# Shaping a minibinder against thymidylate kinase

The target is thymidylate kinase, the enzyme that phosphorylates thymidine monophosphate on the way to DNA synthesis.

Target sequence: MTASPAPALTRYRTLIVEGHEGHGRTRLVAELAHLGFAVRRLPSALHHLDPALPCRELLAGPGRLAVDGNLIAELVHGPLRRGRSRVTWIQALDLADAVAERDGAMLHLTTSEVTEAATAYARVFRTLAQHVPVLTLDVGEPGGPIRAPGARSHQLRGEPRQLTIG

The binder is a 73-residue minibinder with three helices.

Starting binder sequence: MIEERYIESFQRSAKRAFRRITERYGFSEESRRFIDDLLRQIVEAAKRDNLPETMELADQIAEFFDRFLERLR

The site on the target combines loops and helices. A loop from H47 to D50 leads toward helical L53, R56 and E57. A second loop, bearing R84 and T88, runs into a helix that presents hydrophobic W89, I90 and L93 and acidic D94 and D97. Another helix contributes R123, R126, T127, Q130 and H131.

All structures and binding effects here are computed predictions, not measurements. Each trial applies one or more swaps to the template, the best binder so far, and is compared with it.

## Trial 1: S9I/S13R

With S9I/S13R, the modelled interface deteriorates sharply. In helix 1 of the template, S9 hydrogen-bonds to the target's D50 and R56, and S13 also bonds to R56. The variant cannot be placed reliably, so its contacts are unknown. Isoleucine lacks a hydroxyl and arginine would bring positive charge near R56, so either swap could be responsible.

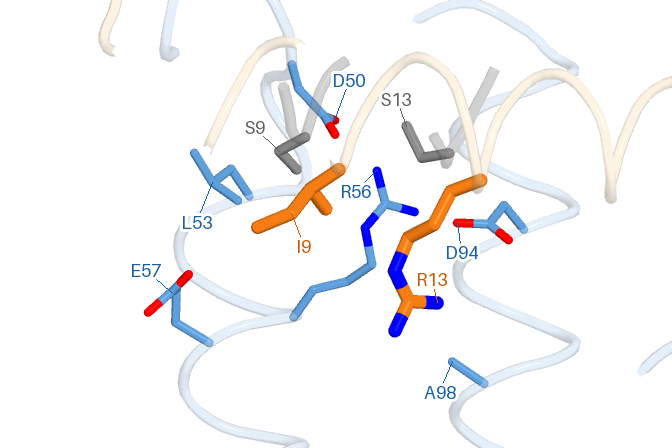
The binder's S9I and S13R near target D50, L53, R56 and D94, with old side chains gray, new ones orange and target residues blue. Each close-up shows one of several predicted models, with close polar atoms joined by dashes; a bond that most other predictions lack is treated as absent in the text.

## Trial 2: S13A

S13A leaves predicted binding essentially unchanged. The binder trades the serine's hydrogen bond to target R56 for a methyl contact with target D94, while its R20 loses a salt bridge to target E101. The hydroxyl appears dispensable, but the starting design remains the template.

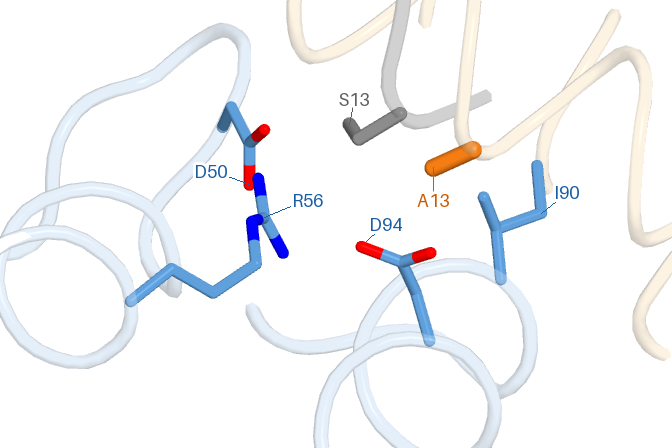
Binder swap S13A among target D50, R56, I90 and D94.

## Trial 3: I2L/R5I/A17K

Computed binding goes down steeply with I2L/R5I/A17K. In the template, I2 touches the target's H48, R5 lies against L53 and pairs with E57, and A17 rests on I90 and D94. No dependable arrangement emerges for the variant. Removing the salt bridge or crowding a lysine against I90 might explain this, but the swaps cannot be separated.

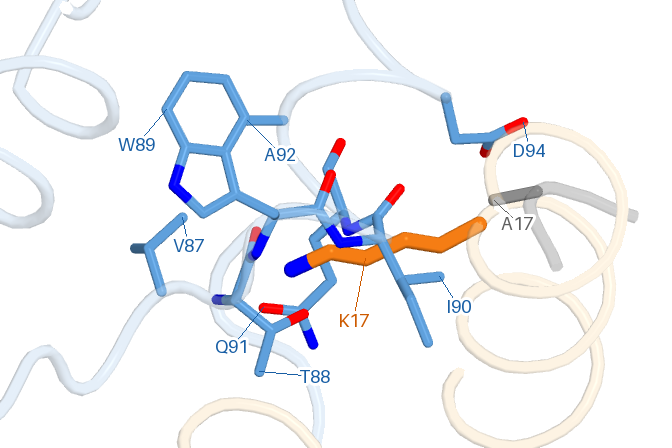
A17K near target W89, I90 and D94, with the variant laid onto the earlier design's pose.

## Trial 4: S9W

S9W is predicted to weaken binding. The binder's serine lies against the target's L53 and bonds to D50 and R56, whereas the tryptophan variant's position is uncertain. Together with the first trial, this suggests that position 9 suits a small polar residue better than a larger hydrophobic one.

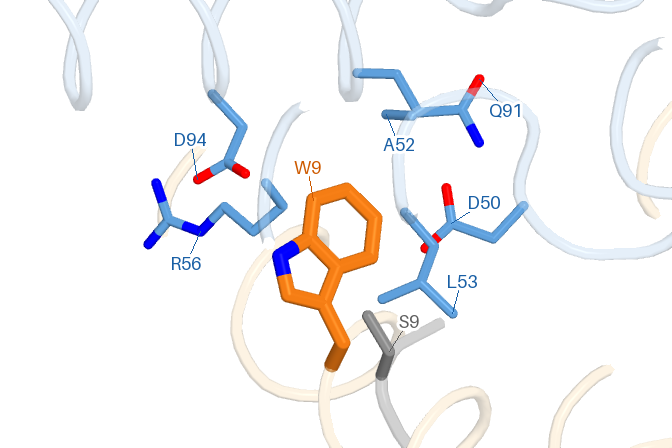
Binder swap S9W beside target D50, L53 and R56.

## Trial 5: R73Q

After R73Q, predicted binding is about the same. The binder's terminal arginine only grazes target R123, while glutamine hydrogen-bonds to target T127. Binder D66 also gains a hydrogen bond to target W89. These additions bring no clear benefit, and the swap is not kept.

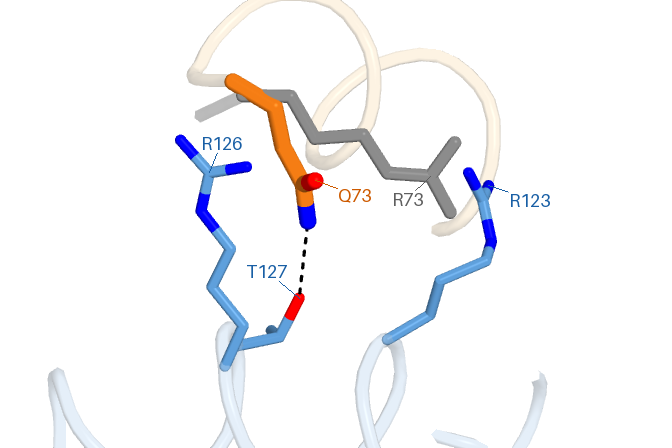
R73Q near target R123, R126 and T127, with the old binder laid onto the new pose.

## Trial 6: F10Y/I21V/A62H

The modelled interface improves greatly with F10Y/I21V/A62H. In helix 3, the binder's A62 scarcely reaches target T88, but histidine lies against T88 and W89 and hydrogen-bonds to the W89 backbone. Nearby, binder D66 engages W89 and binder L69 reaches target T127.

In helix 1, Y10 keeps the phenylalanine's contacts with target L49 and D50, while V21 largely gives up the isoleucine's hold on target I90 and L93. The histidine, offering both a flat ring and a polar group, is a plausible source of the gain, though it is not tested alone. All three swaps enter the template.

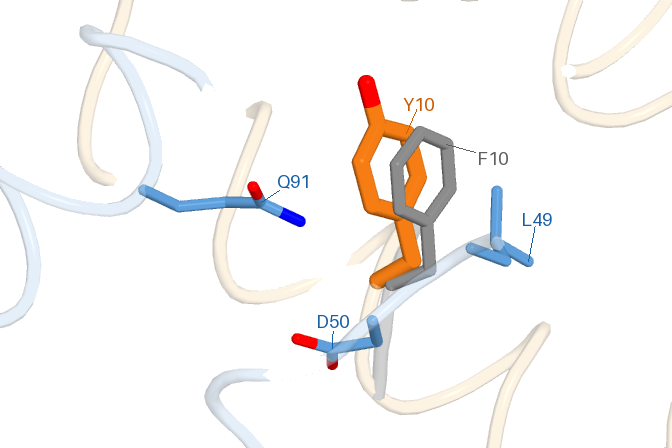
Binder swap F10Y beside target L49, D50 and Q91.

## Trial 7: R5Y/F65Y

Predicted binding is strongly reduced by R5Y/F65Y, and the variant finds no trustworthy placement. Tyrosine cannot reproduce the salt bridge from binder R5 to target E57. In place of binder F65, it would also bring a hydroxyl toward the target's hydrophobic W89 and I90. Either change could be costly.

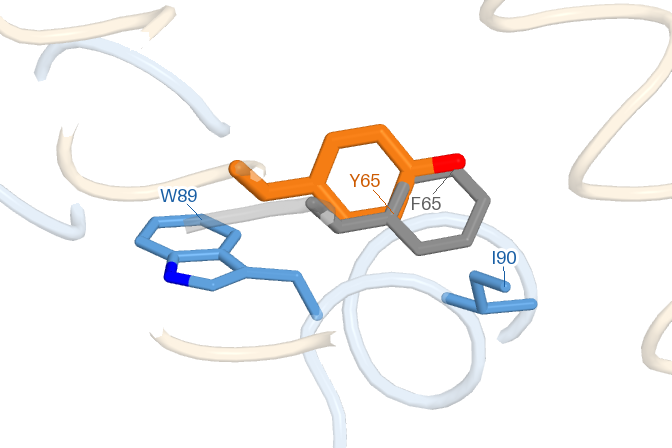
Binder swap F65Y next to target W89 and I90.

## Trial 8: S13A

On the current template, S13A is predicted to strengthen binding. Alanine again exchanges the bond to target R56 for contact with D94. This time binder A14 and I61 also meet target I90, and binder Y25 settles against target Q130, although the binder's I2 leaves H48 and its A17 leaves D94.

Alanine favors helices and may let the binder seat more closely around I90. The swap is carried forward, and its earlier neutrality shows that an effect can depend on the surrounding sequence.

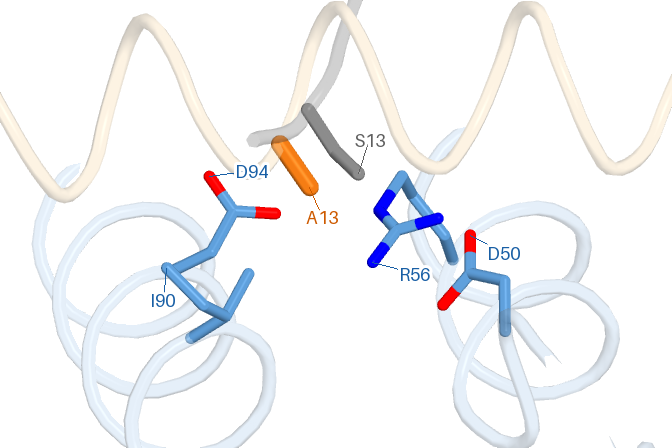
Binder swap S13A with target D50, R56, I90 and D94.

## Trial 9: Y10F/A17M/D59E

Y10F/A17M/D59E makes the modelled interface deteriorate markedly. Binder F10 retains the tyrosine's contacts, and E59 preserves the salt bridge to target R84. M17 extends beyond the target's I90 to L93 and D94, while binder Y25 and R73 lose contact with target Q130 and R123, respectively. Methionine may wedge the surfaces apart, but no single swap can be blamed.

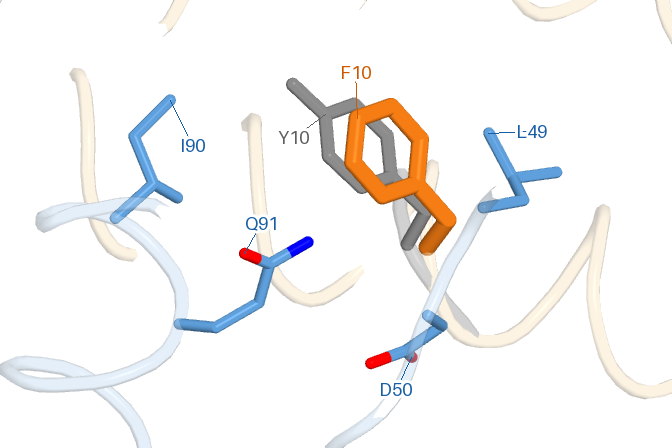
Binder swap Y10F near target L49, D50, I90 and Q91.

## Trial 10: L51W

With L51W, computed binding goes down substantially. Both leucine and tryptophan at this helix 3 position lie against target H48, and the only contact lost is between binder R73 and target R123. The contacts do not explain so large a drop, though the bigger ring evidently finds no new partner.

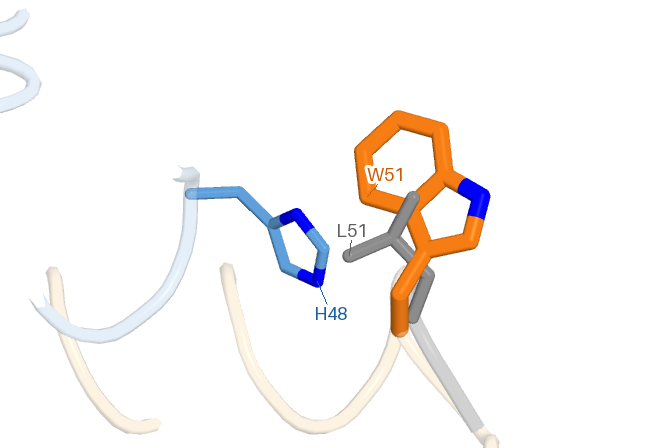
Binder swap L51W beside target H48.

## Trial 11: A13G

A13G is predicted to weaken binding considerably. Without the methyl group, the binder's position 13 hardly reaches target D94. Binder A17 picks up contact with D94, but binder Y25 no longer rests on target H131. Glycine probably costs both local fit and helix stability, which alanine and serine preserve better.

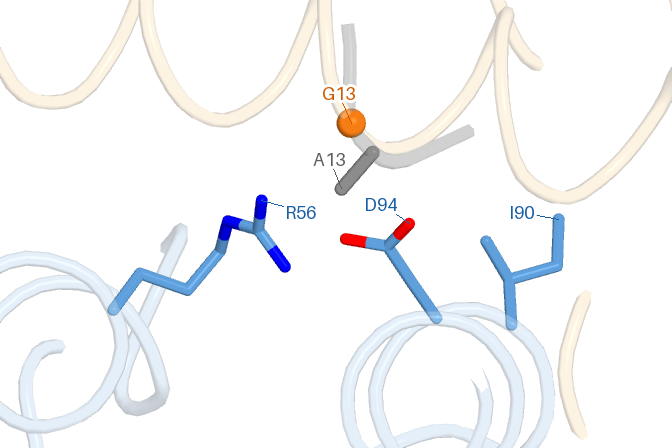
Binder swap A13G near target R56, I90 and D94.

## Trial 12: L69M/R73F

Predicted binding falls far below the template's with L69M/R73F. Binder M69 keeps the leucine's contacts with target W89 and T127. F73 lies against target T127 and Q130, removing the arginine's repulsion with R123 and R126 but also its hydrogen bond to T127. Binder Y25 loses its bond to target H131 and its close fit against Q130. The lost polar contacts may outweigh the relief of charge.

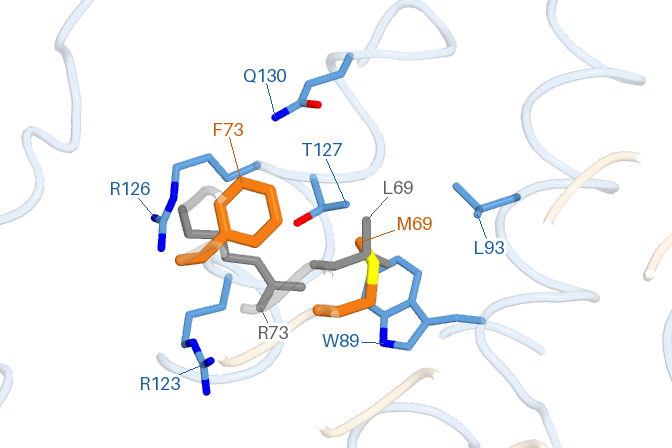
Binder swaps L69M and R73F near target W89, R123, R126, T127 and Q130.

## Trial 13: M55W/E70Q

The modelled interface deteriorates with M55W/E70Q. In helix 3, the binder's M55 lies along target R84, whereas tryptophan merely brushes R84 and H48. Replacing binder E70 with neutral glutamine removes a salt bridge to target R123. Each swap gives up an interaction with an arginine, so both may contribute.

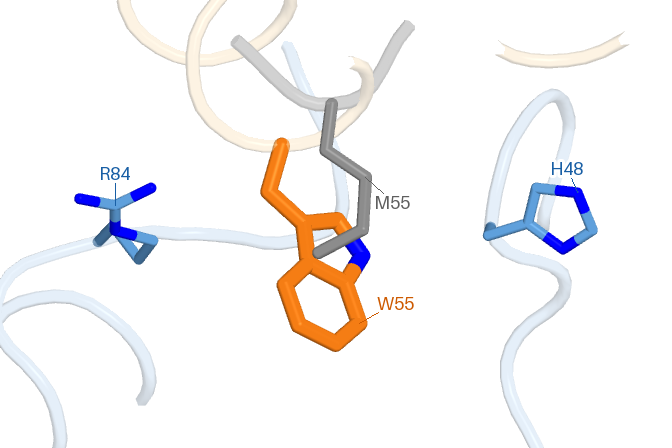
Binder swap M55W near target H48 and R84.

## Trial 14: L69Y/R73Y

L69Y/R73Y brings a large reduction in predicted binding. Binder Y69 keeps the leucine's partners, reaches target L93 and hydrogen-bonds to H131. Binder Y73 touches target T127 without the arginine's hydrogen bond. In helix 1, Y10 loses side-chain contact with target D50, and R16 switches from target D94 to D97. The bulky rings may shift the whole binder, making their local gains expensive.

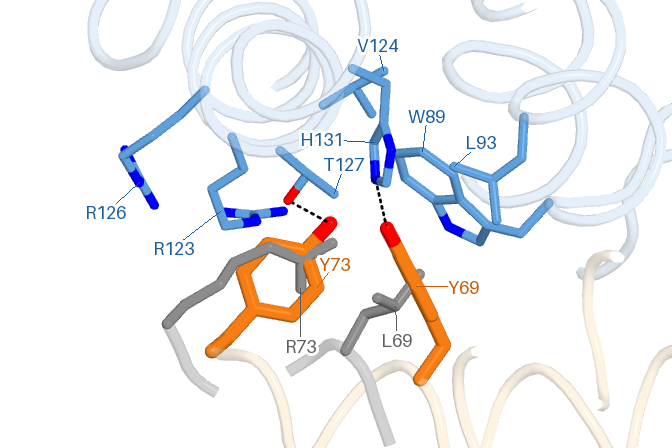
Binder swaps L69Y and R73Y near target W89, L93, R123, T127 and H131.

## Trial 15: A13K

Computed binding goes down sharply with A13K. Where alanine touches target D94, lysine lies against the like-charged R56. Despite some new contacts elsewhere, the binder loses those from I7 to target L49 and from A14 to target I90, along with the backbone hydrogen bond between Y10 and target D50. Repulsion and bulk probably dislodge helix 1, which would also fit the earlier variant containing S13R.

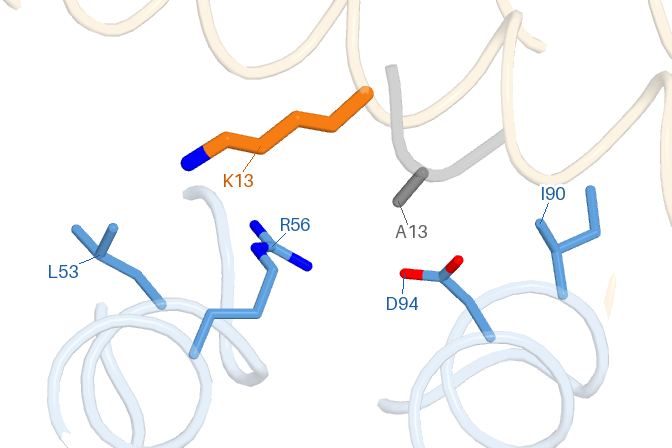
Binder swap A13K among target L53, R56, I90 and D94.

## Trial 16: F65L/R73Q

Predicted binding is improved by F65L/R73Q. The smaller L65 stays against target W89 but releases I90, which binder F18 now contacts. Binder Q73 keeps the hydrogen bond to target T127 and adds one to R126, without the arginine's repulsion from R123 and R126.

A neutral amide suits this basic patch chemically. However, R73Q alone made no clear difference on the starting design, so the gain cannot be assigned to either swap. Both join the template.

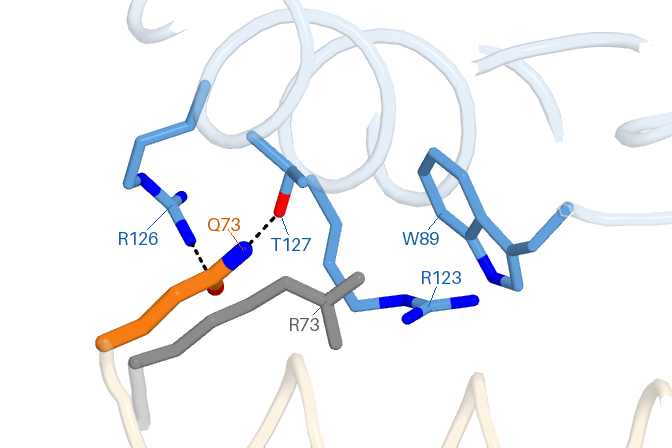
Binder swap R73Q near target W89, R123, R126 and T127.

## Trial 17: H62M

With H62M, the modelled interface deteriorates severely, and the binder's placement becomes uncertain. The template's histidine fits against target T88 and W89 and bonds to the W89 backbone. Methionine offers neither a ring nor a comparable hydrogen-bonding group. This isolated swap supports an important role for H62 in the current template.

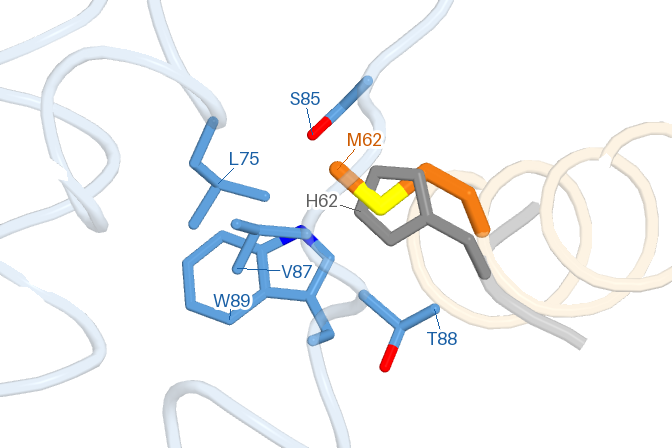
Binder swap H62M beside target V87, T88 and W89.

## Trial 18: M55E

M55E reduces predicted binding. Glutamate might be expected to pair with target R84, but it barely reaches R84 or H48 and forms no salt bridge. The methionine's contact with R84 is gone, as is binder Y25's close fit against target H131. As with tryptophan here, the loss may reflect a poorer fit along the arginine.

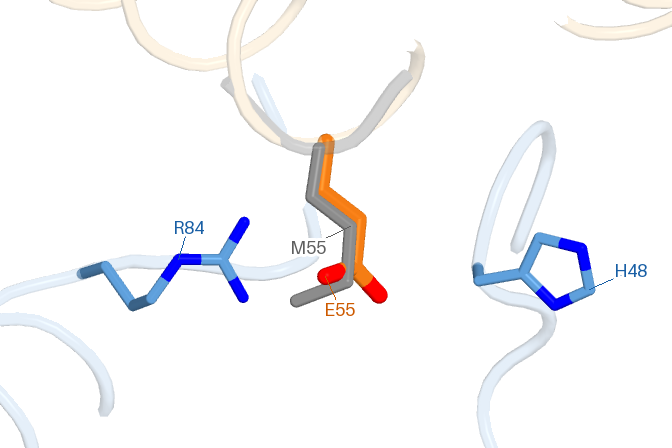
Binder swap M55E near target H48 and R84.

## The resulting design

The best design is the template from trial 16, carrying F10Y/S13A/I21V/A62H/F65L/R73Q. Its predicted binding is far better than the starting design's, and its interface is modelled with confidence.

Final binder sequence: MIEERYIESYQRAAKRAFRRVTERYGFSEESRRFIDDLLRQIVEAAKRDNLPETMELADQIHEFLDRFLERLQ

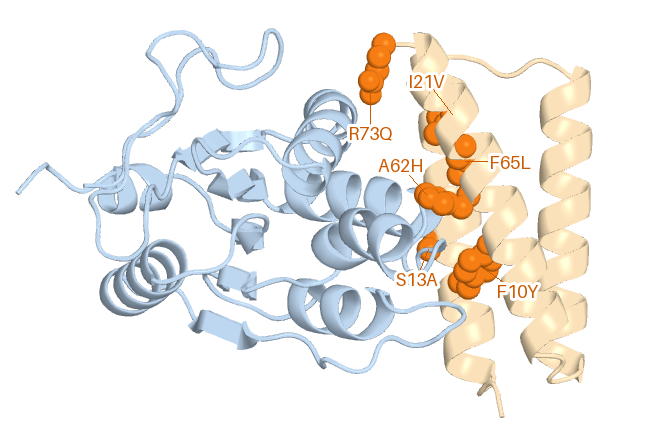
The whole final complex, with the target pale blue, the binder pale orange and side chains that differ from the start shown as orange spheres.

## What the target wants

The predictions favor a close, largely hydrophobic fit around the target's W89 and I90. Binder H62 supplies a ring and a backbone hydrogen bond, with L65, D66 and L69 also meeting W89. Binder Y10, A14, A17, F18 and I61 surround I90.

Along helix 1, the favored binder has a small polar residue at position 9 for target D50, an aromatic ring at 10 for L49, and alanine at 13 beside D94. Around the edges, it retains salt bridges from R5, R16, R20 and D59 to the target's E57, D94, D97 and R84, respectively, though none is tested alone. Binder L51 suits target H48, M55 suits R84, and neutral, polar Q73 complements R126 and T127.

The predictions argue against bulk at binder positions 9 and 51, glycine or positive charge at 13, glutamate at 55 and methionine at 62. Larger residues at 17, replacements of R5 and aromatic rings at 55, 69 or 73 also warrant caution, although they fare poorly only in combinations and are never isolated.